# Nanobody variants against the formate dehydrogenase F4B subunit

The target was the formate dehydrogenase F4B subunit from Hyphomicrobiales.

Target sequence: MSSDDAEADAFLAFVERIASFDTRLSQLQAAILAAAHLDLAHDTRSFANKLGVSHALVLRELTELEMLGDLLAITRRDARTLRTHYELTADGKRLLTGPSEA

Starting nanobody, numbered sequentially along the chain: EVQLLESGGGLVQPGGSLRLSCAASGFDFGDFLMSWVRQAPGKGPEWVSGINADGSNTYYARSVEGRFTISRDNSKNTLYLQMNSLRAEDTAVYYCAKTLLLDRRGIHYIILHRGQGTLVTVSS

Predicted starting complex, target first:
């Protein structure tokens, strides 16, 4: 198994795990969190390009994700393009890495 | 409610052609990467082809590359698969799927929704 395949398998496993932890999260929202955790994407444009979805969709899903819980924080927004940068909160990191975070 | 309605399947001779269509409703079609996934009788699902939201990138499984062409018309909320040079091993139910695709080879993907499928039978 190549390192690219291992990264993809980890991403899929995280998406499934996150979605099972909180059934209110959409699979796309779980994917946003997983990608941030694995340093695959930290802004809405990079995520959209990487997953083949529209930027407008990512913006809507991020807004809903921000409203649902304190797992992800907006760090910067570009007013012209709406490209929105984000990072996991401490709570978000604890969720993704498990209960040993004390 | 998300609906994906496939059509265009049927019986065709080896070497023939078919064009599948998928009518999408209940979601913003132009926002998503779309895929065709097929399942032959008694087999597991096999990803066939994908196309990103704006249609600028297309992806194919090796088994169909050069024979199949995926396309989309976002103004009609429709996904297409042109299948040429069909072979008996292409016999399967073909599903239209709303997907997240993690690699260009279709090895790692997530199906968000899929349709009921349309049967393609390649037989003399």
């Amino acid at each position: 198994m190549s390192s690219d395949d291992a990264e993809a398998d980890a991403f899929l496993a995280f998406v499934e795990r996150i979605a099972s932890f909180d059934t209110r999260l959409s699979q796309l929202q779980a994917a946003i969190l997983a990608a941030a955790h694995l340093d695959l994407a930290h802004d809405t444009r990079s995520f959209a390009n990487k997953l083949g979805v529209s930027h407008a969709l990512v913006l809507r899903e991020l807004t809903e994700l921000e409203m649902l819980g304190d797992l992800l924080a907006i760090t910067r927004r570009d007013a012209r393009t709406l490209r929105t940068h984000y990072e996991l909160t401490a709570d978000g990191k604890r969720l993704l890495t498990g209960p040993s975070e004390a | 409610e998300v609906q994906l309605l496939e059509s265009g399947g049927g019986l065709v001779q080896p070497g023939g052609s078919l064009r599948l269509s998928c009518a999408a409703s209940g979601f913003d079609f132009g926002d998503f990467l779309m895929s065709w996934v097929r399942q032959a009788p008694g087999k597991g699902p096999e990803w066939v082809s994908g196309i990103n939201a704006d249609g600028s990138n297309t992806y194919y499984a090796r088994s169909v590359e050069g024979r199949f062409t995926i396309s989309r018309d976002n103004s009609k909320n429709t996904l297409y698969l042109q299948m040429n040079s069909l072979r008996a091993e292409d016999t399967a139910v073909y599903y239209c799927a709303k997907t997240l695709l993690l690699d260009r080879r279709g090895i790692h993907y997530i199906i968000l929704h899929r349709g009921q499928g349309t049967l393609v039978t390649v037989s003399s």

All structures and binding outcomes came from computed models of the complex, and none was measured.

Trial 1. For L101M+I110L, the predicted effect on binding was a steep drop. In the binder's CDR3 loop, I110 had rested against target L12 and V15, while L101 only grazed target K50 and L51. The variant could not be placed reliably on the target. Both mutations preserved hydrophobicity, suggesting that side-chain shape mattered, but neither was isolated. The starting nanobody remained the working design.

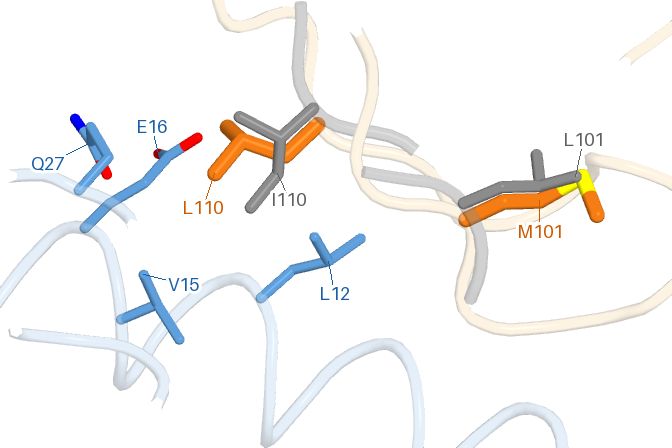
L101M+I110L near target L12, V15, E16 and Q27, with old side chains in gray, new ones in orange and target residues in blue. These views use one predicted model apiece and draw its polar contacts as dashes; the text goes by what most predictions agree on, which may be fewer bonds.

Trial 2. With F32S+I110L, modelled binding came out far weaker than for the working design. Binder F32, in CDR1, had lain against target L57, and serine offered little nonpolar surface to replace it. No dependable binding arrangement emerged. I110L had now appeared in two rejected pairs, so the branching of isoleucine may have suited target L12 and V15, although its partners could have caused both losses.

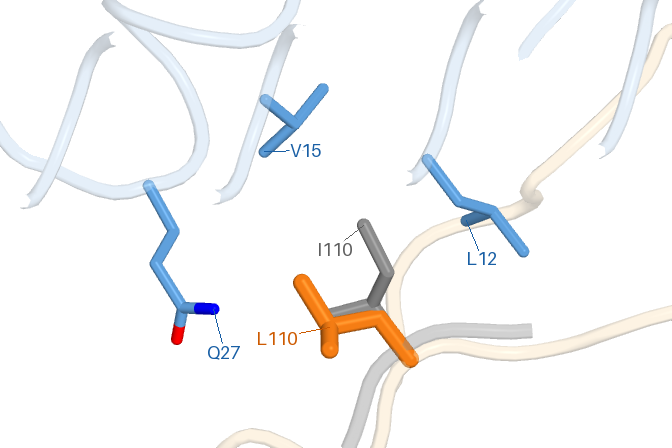
I110L near target L12, V15 and Q27, with the variant laid onto the earlier design's pose.

Trial 3. When L102F was put into the binder, predicted affinity rose. The leucine had touched target F11 and L12. Phenylalanine kept F11, gave up L12 and reached target E7, A8, L40 and K50. In this version of CDR3, the larger ring probably helped by spanning more of the helical surface. L102F entered the working design.

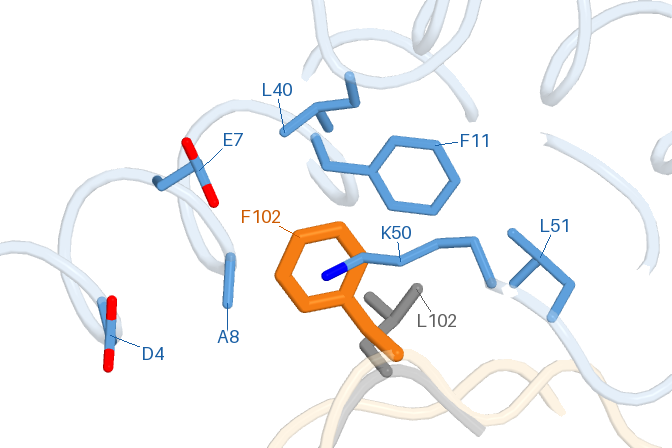
L102F among target D4, E7, A8, F11, L40, K50 and L51.

Trial 4. The computed affinity of the L112S variant fell far behind that of the working design. Binder L112 had leaned on target Q27, and the serine variant found no convincing placement. Glutamine carries methylene groups beneath its polar tip, which leucine could plausibly cover better than a short, polar side chain. Leucine was retained.

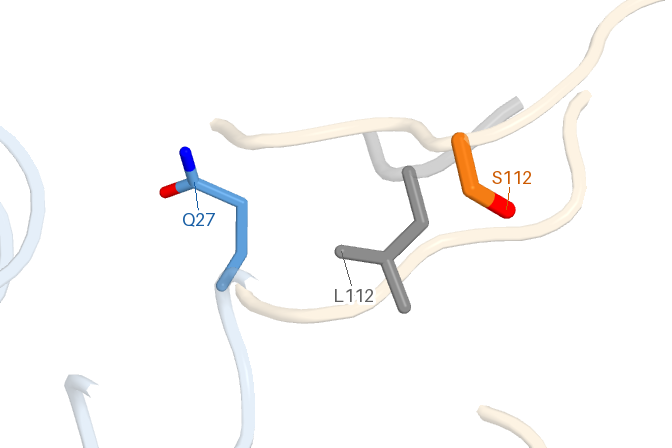
L112S beside target Q27.

Trial 5. The L33A variant, modelled with the target, appeared to be a much weaker binder. Binder L33 had covered target G52, a loop residue whose lack of a side chain allows close approach to the backbone. Trimming leucine to a methyl group left the complex uncertain, perhaps because this version of CDR1 could not spare the packing. The mutation was set aside.

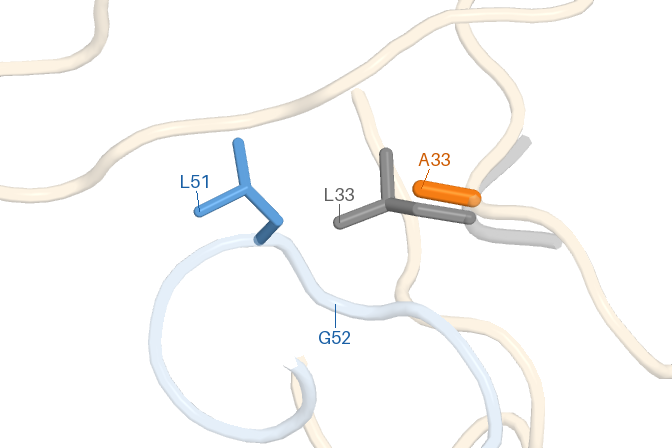
L33A beside target L51 and G52.

Trial 6. For D31K, the prediction was a large loss of binding. Binder D31 had formed a salt bridge with target R60, packed against target S54 and L57, and hydrogen-bonded to S54, including backbone to backbone. Lysine would bring a positive charge toward the arginine, a likely penalty, though the model gave no trustworthy geometry to confirm it. Aspartate stayed.

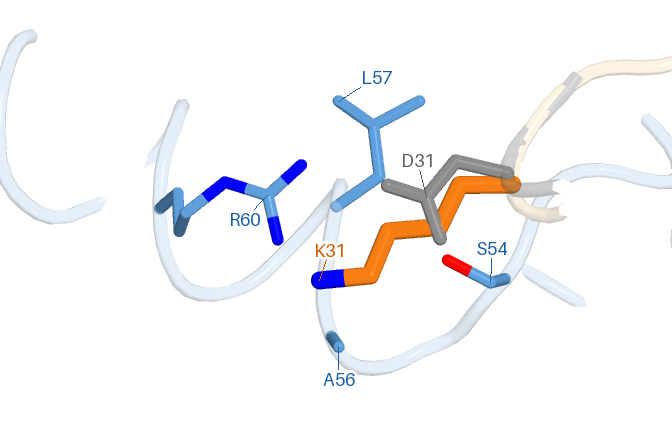
D31K near target S54, A56, L57 and R60, superimposed on the earlier design's pose.

Trial 7. With D28E, predicted binding came out about equal to that of the working design. Binder D28 had also formed a salt bridge with target R60, whereas the longer glutamate made no persistent target contact. This bridge therefore seemed dispensable, possibly because binder D31 could still pair with the same arginine. The working design kept D28.

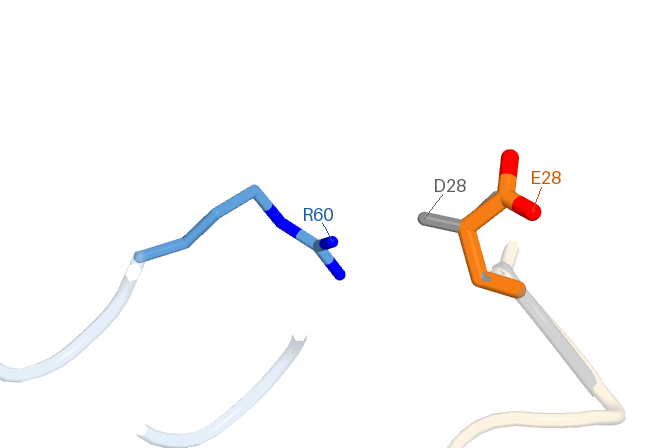
D28E beside target R60.

Trial 8. When Y109D was introduced, computed affinity fell sharply. Binder Y109 had only brushed target L12, and the variant had no reliable pose, so the contacts did not explain the loss. The tyrosine may have supported the shape of CDR3, or the added charge may have been unwelcome. Y109D was not kept.

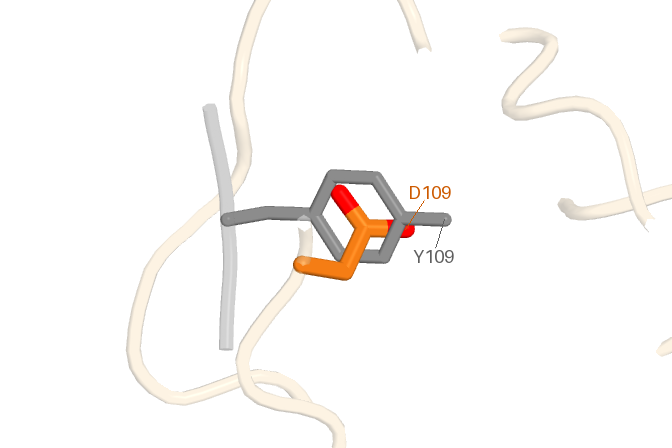
Y109D, with no target residue close enough to be drawn.

Trial 9. Set against the working design, the D31E variant came out far behind in predicted affinity. Glutamate preserved the charge that had paired with target R60, yet no well-defined complex resulted. Charge alone thus seemed insufficient: the shorter aspartate probably fitted against target S54 and L57 while reaching the arginine. D31 was again retained.

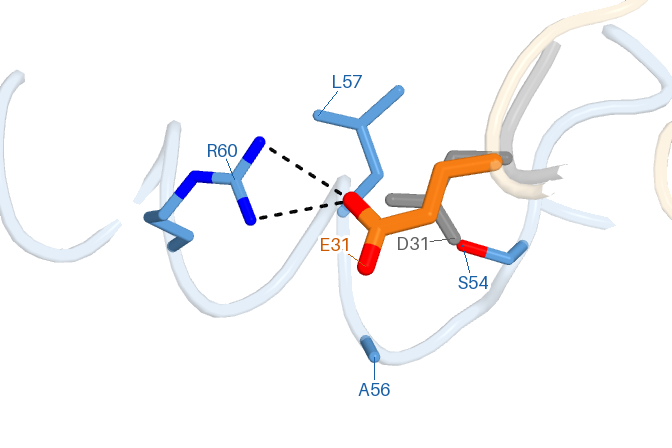
D31E near target S54, A56, L57 and R60.

Trial 10. Modelled in the complex, D31L+L112Y appeared to bind much more weakly. Leucine at binder position 31 could supply neither a salt bridge to target R60 nor a side-chain hydrogen bond to target S54. Tyrosine added bulk where binder L112 had met target Q27. Either could have contributed to the uncertain placement, and both were discarded.

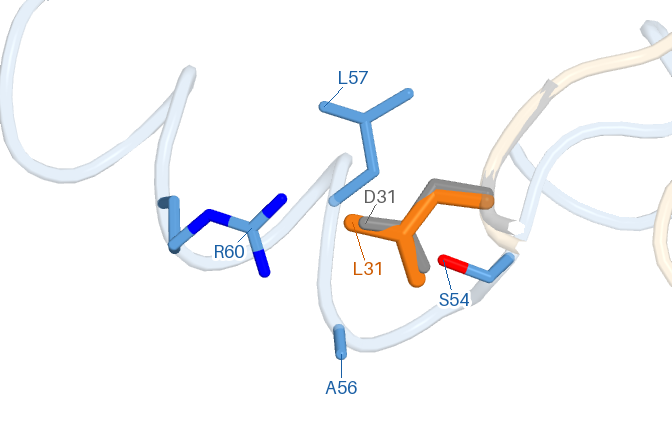
D31L near target S54, A56, L57 and R60, overlaid on the earlier design's pose.

Trial 11. The computed verdict on D31Y+F32P was that binding went down steeply. The pair removed both the binder's carboxylate facing target R60 and its neighboring ring on target L57. Proline also restricts the backbone and may have distorted CDR1. No credible arrangement was found, and the working design stood.

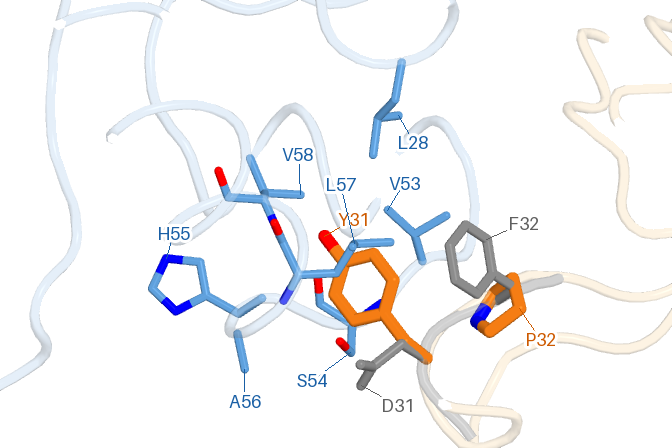
D31Y+F32P near target L28, V53, S54 and L57, laid onto the earlier design's pose.

Trial 12. With F32I+Y109W, expected binding was far weaker than for the working design. Isoleucine replaced the binder's flat ring against target L57 with a shorter, branched group, while tryptophan enlarged a residue that had scarcely reached target L12. The new contacts could not be established, nor the two effects separated. Neither mutation was carried forward.

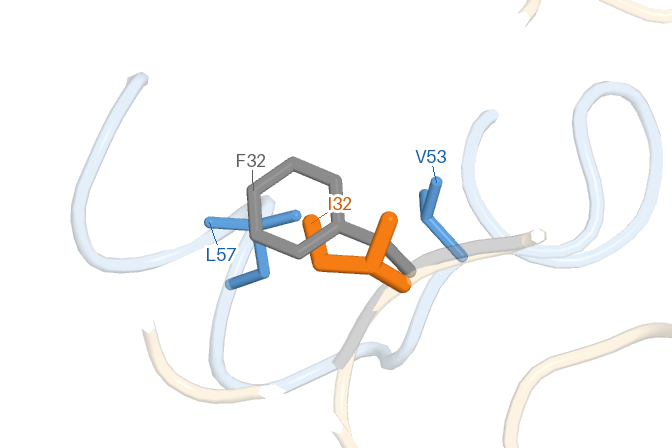
F32I near target V53 and L57, superimposed on the earlier design's pose.

Trial 13. When F32W+L33A was put into the binder, predicted affinity held roughly steady. W32 kept the contact with target L57 and extended to target L28 and V53, while A33 stayed against target G52 and gained a backbone hydrogen bond to it. Elsewhere, binder R104 gained a salt bridge to target E7, and binder R105 traded its bridge to target D5 for packing against D4. Binder L100 lost target L28, and binder F102 lost target K50. Since L33A alone had been so costly in trial 5, tryptophan evidently compensated, probably through its broader surface. The pair was not adopted.

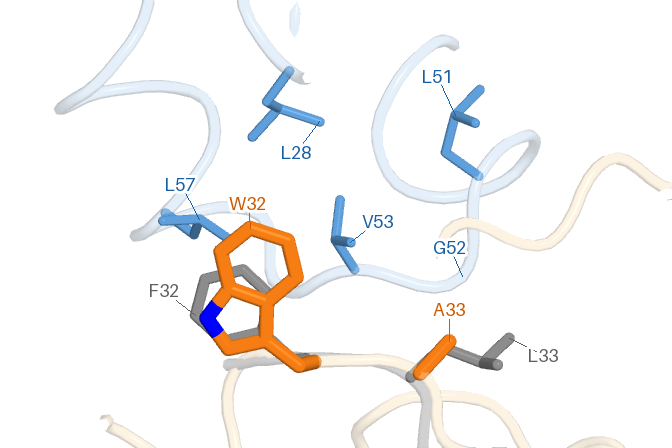
F32W+L33A among target L28, L51, G52, V53 and L57.

Trial 14. The modelled affinity of the L112F variant trailed that of the working design by a wide margin. Phenylalanine kept the binder hydrophobic opposite target Q27, but gave no secure pose. Together with the serine result, this suggested a site suited to a medium-sized aliphatic side chain. L112 remained.

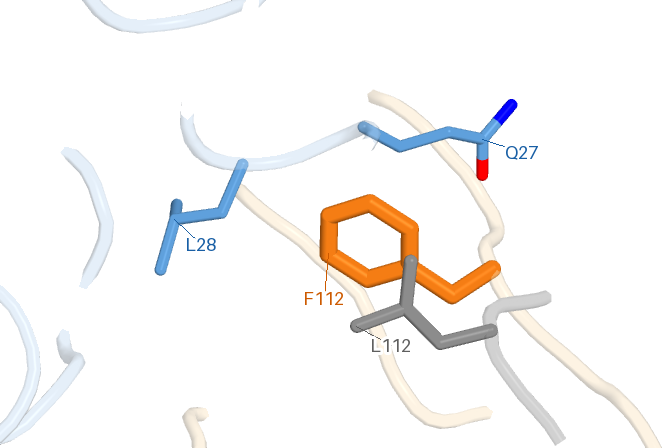
L112F beside target Q27 and L28.

Trial 15. The L33Y+F102M variant looked, in the model, like a far weaker binder. Tyrosine may have crowded target G52 where binder L33 had fitted, and methionine removed the ring that had touched target E7, A8, F11, L40 and K50. The complex was too uncertain to support either explanation, and the pair was dropped.

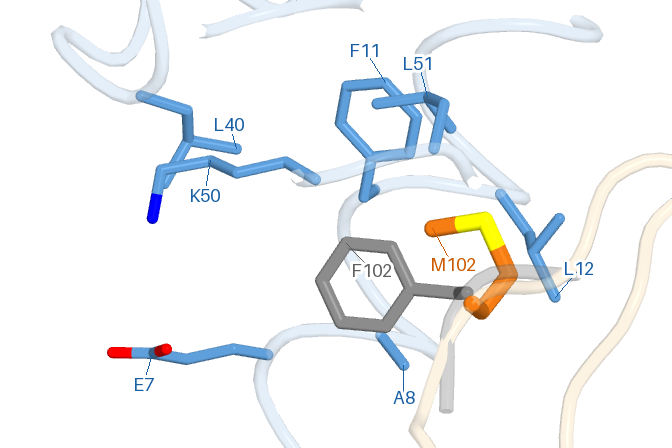
F102M among target E7, A8, F11, L12, L40, K50 and L51.

Trial 16. For F32W+G106S, the prediction was that binding went up. Binder W32 added target L28 to the existing L57 contact, and S106 lightly touched target A8, where glycine had made no lasting contact. Binder L100 shifted from target L28 to L51, while binder R105 and H108 lost their contacts with target D5. Wider hydrophobic packing by tryptophan was a plausible cause, consistent with trial 13, but serine might also have steadied CDR3. Both mutations joined the working design.

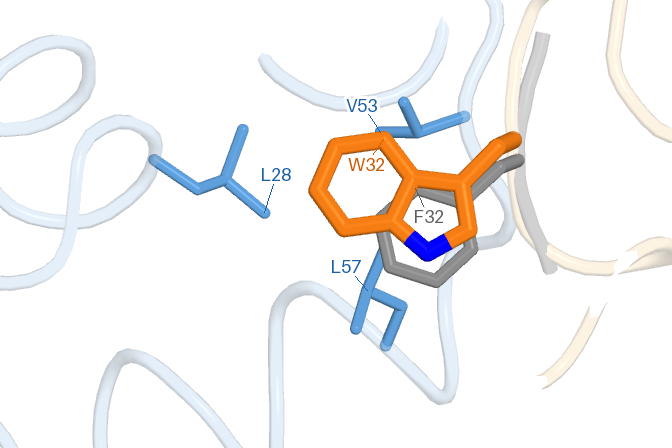
F32W near target L28, V53 and L57.

Trial 17. With W32F+N52S, computed binding came out much weaker than for the working design. The pair shrank the binder's ring against target L28 and L57 and shortened the CDR2 residue lying on target G52, leaving no reliable placement. Earlier designs had tolerated F32, which cast suspicion on N52S, although it was never tested alone. W32 and N52 were retained.

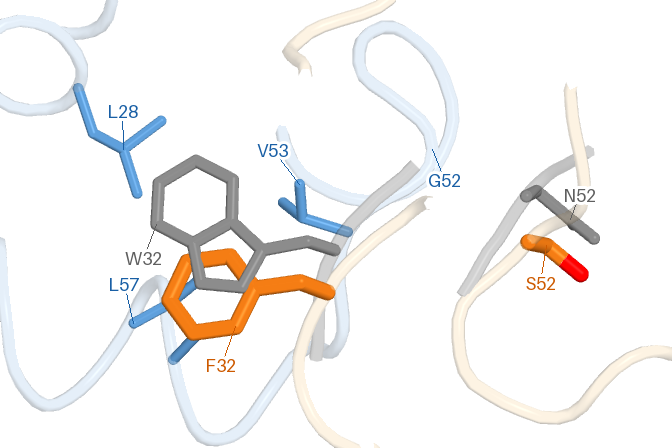
W32F+N52S near target L28, G52, V53 and L57.

Trial 18. When L101M+F102L was introduced, predicted affinity rose. Binder M101 grazed target L12 as well as K50 and L51. The restored L102 kept target A8 and F11 but gave up the ring's contacts with L40, K50 and L51, while binder H108 regained target D5. These contacts did not readily explain the gain. Read alongside trials 1 and 3, the result suggested that the preferred residues at positions 101 and 102 depended on each other or on their surroundings. Both mutations were kept.

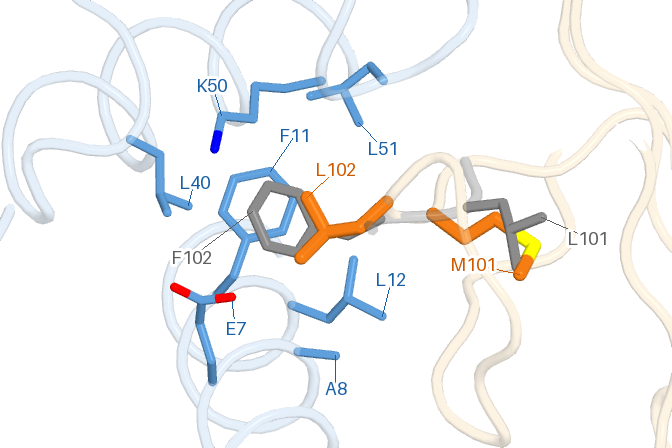
L101M+F102L among target E7, A8, F11, L12, L40, K50 and L51.

The best design overall was that of trial 18, which differed from the start by F32W+L101M+G106S. Its interface was modelled with confidence, and its predicted binding was far stronger than that of the starting nanobody.

Final sequence: EVQLLESGGGLVQPGGSLRLSCAASGFDFGDWLMSWVRQAPGKGPEWVSGINADGSNTYYARSVEGRFTISRDNSKNTLYLQMNSLRAEDTAVYYCAKTLMLDRRSIHYIILHRGQGTLVTVSS

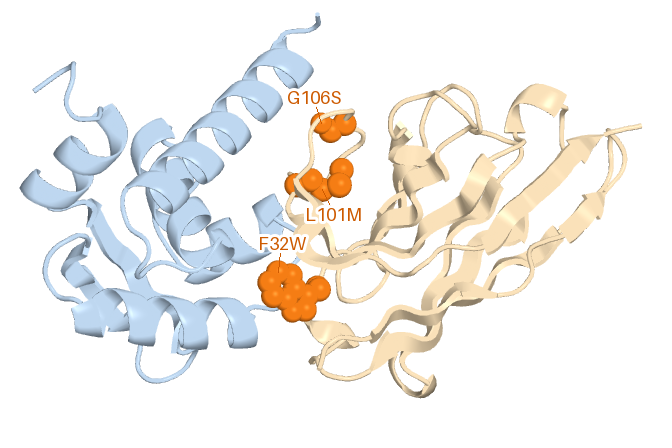
The whole final complex, with the target in pale blue, the binder in pale orange and side chains that differ from the start as orange spheres.

In CDR1, the predictions favored aspartate at binder position 31, engaging target S54 and R60, and an aromatic residue at 32, preferably tryptophan, against target L28 and L57. Binder L33 and N52 covered target G52, while binder A53 and D103 made backbone hydrogen bonds to target G52 and K50, respectively. The salt bridge from binder D28 appeared less important.

In CDR3, they favored aliphatic side chains against the target's helices: binder L100 on target Q27, A31 and L51, L102 on A8 and F11, I110 on L12, V15 and E16, and L112 on Q27. Position 102 also accepted phenylalanine, but the best design paired leucine there with M101. Binder R104 added a salt bridge to target E7, and binder H108 hydrogen-bonded to target D5 and D9, though neither was varied.

The predictions argued against replacing binder D31, even with glutamate, against a small polar or aromatic residue at 112, and against aspartate at 109. Shortening L33 was tolerated only alongside W32, so neighboring positions were best judged together.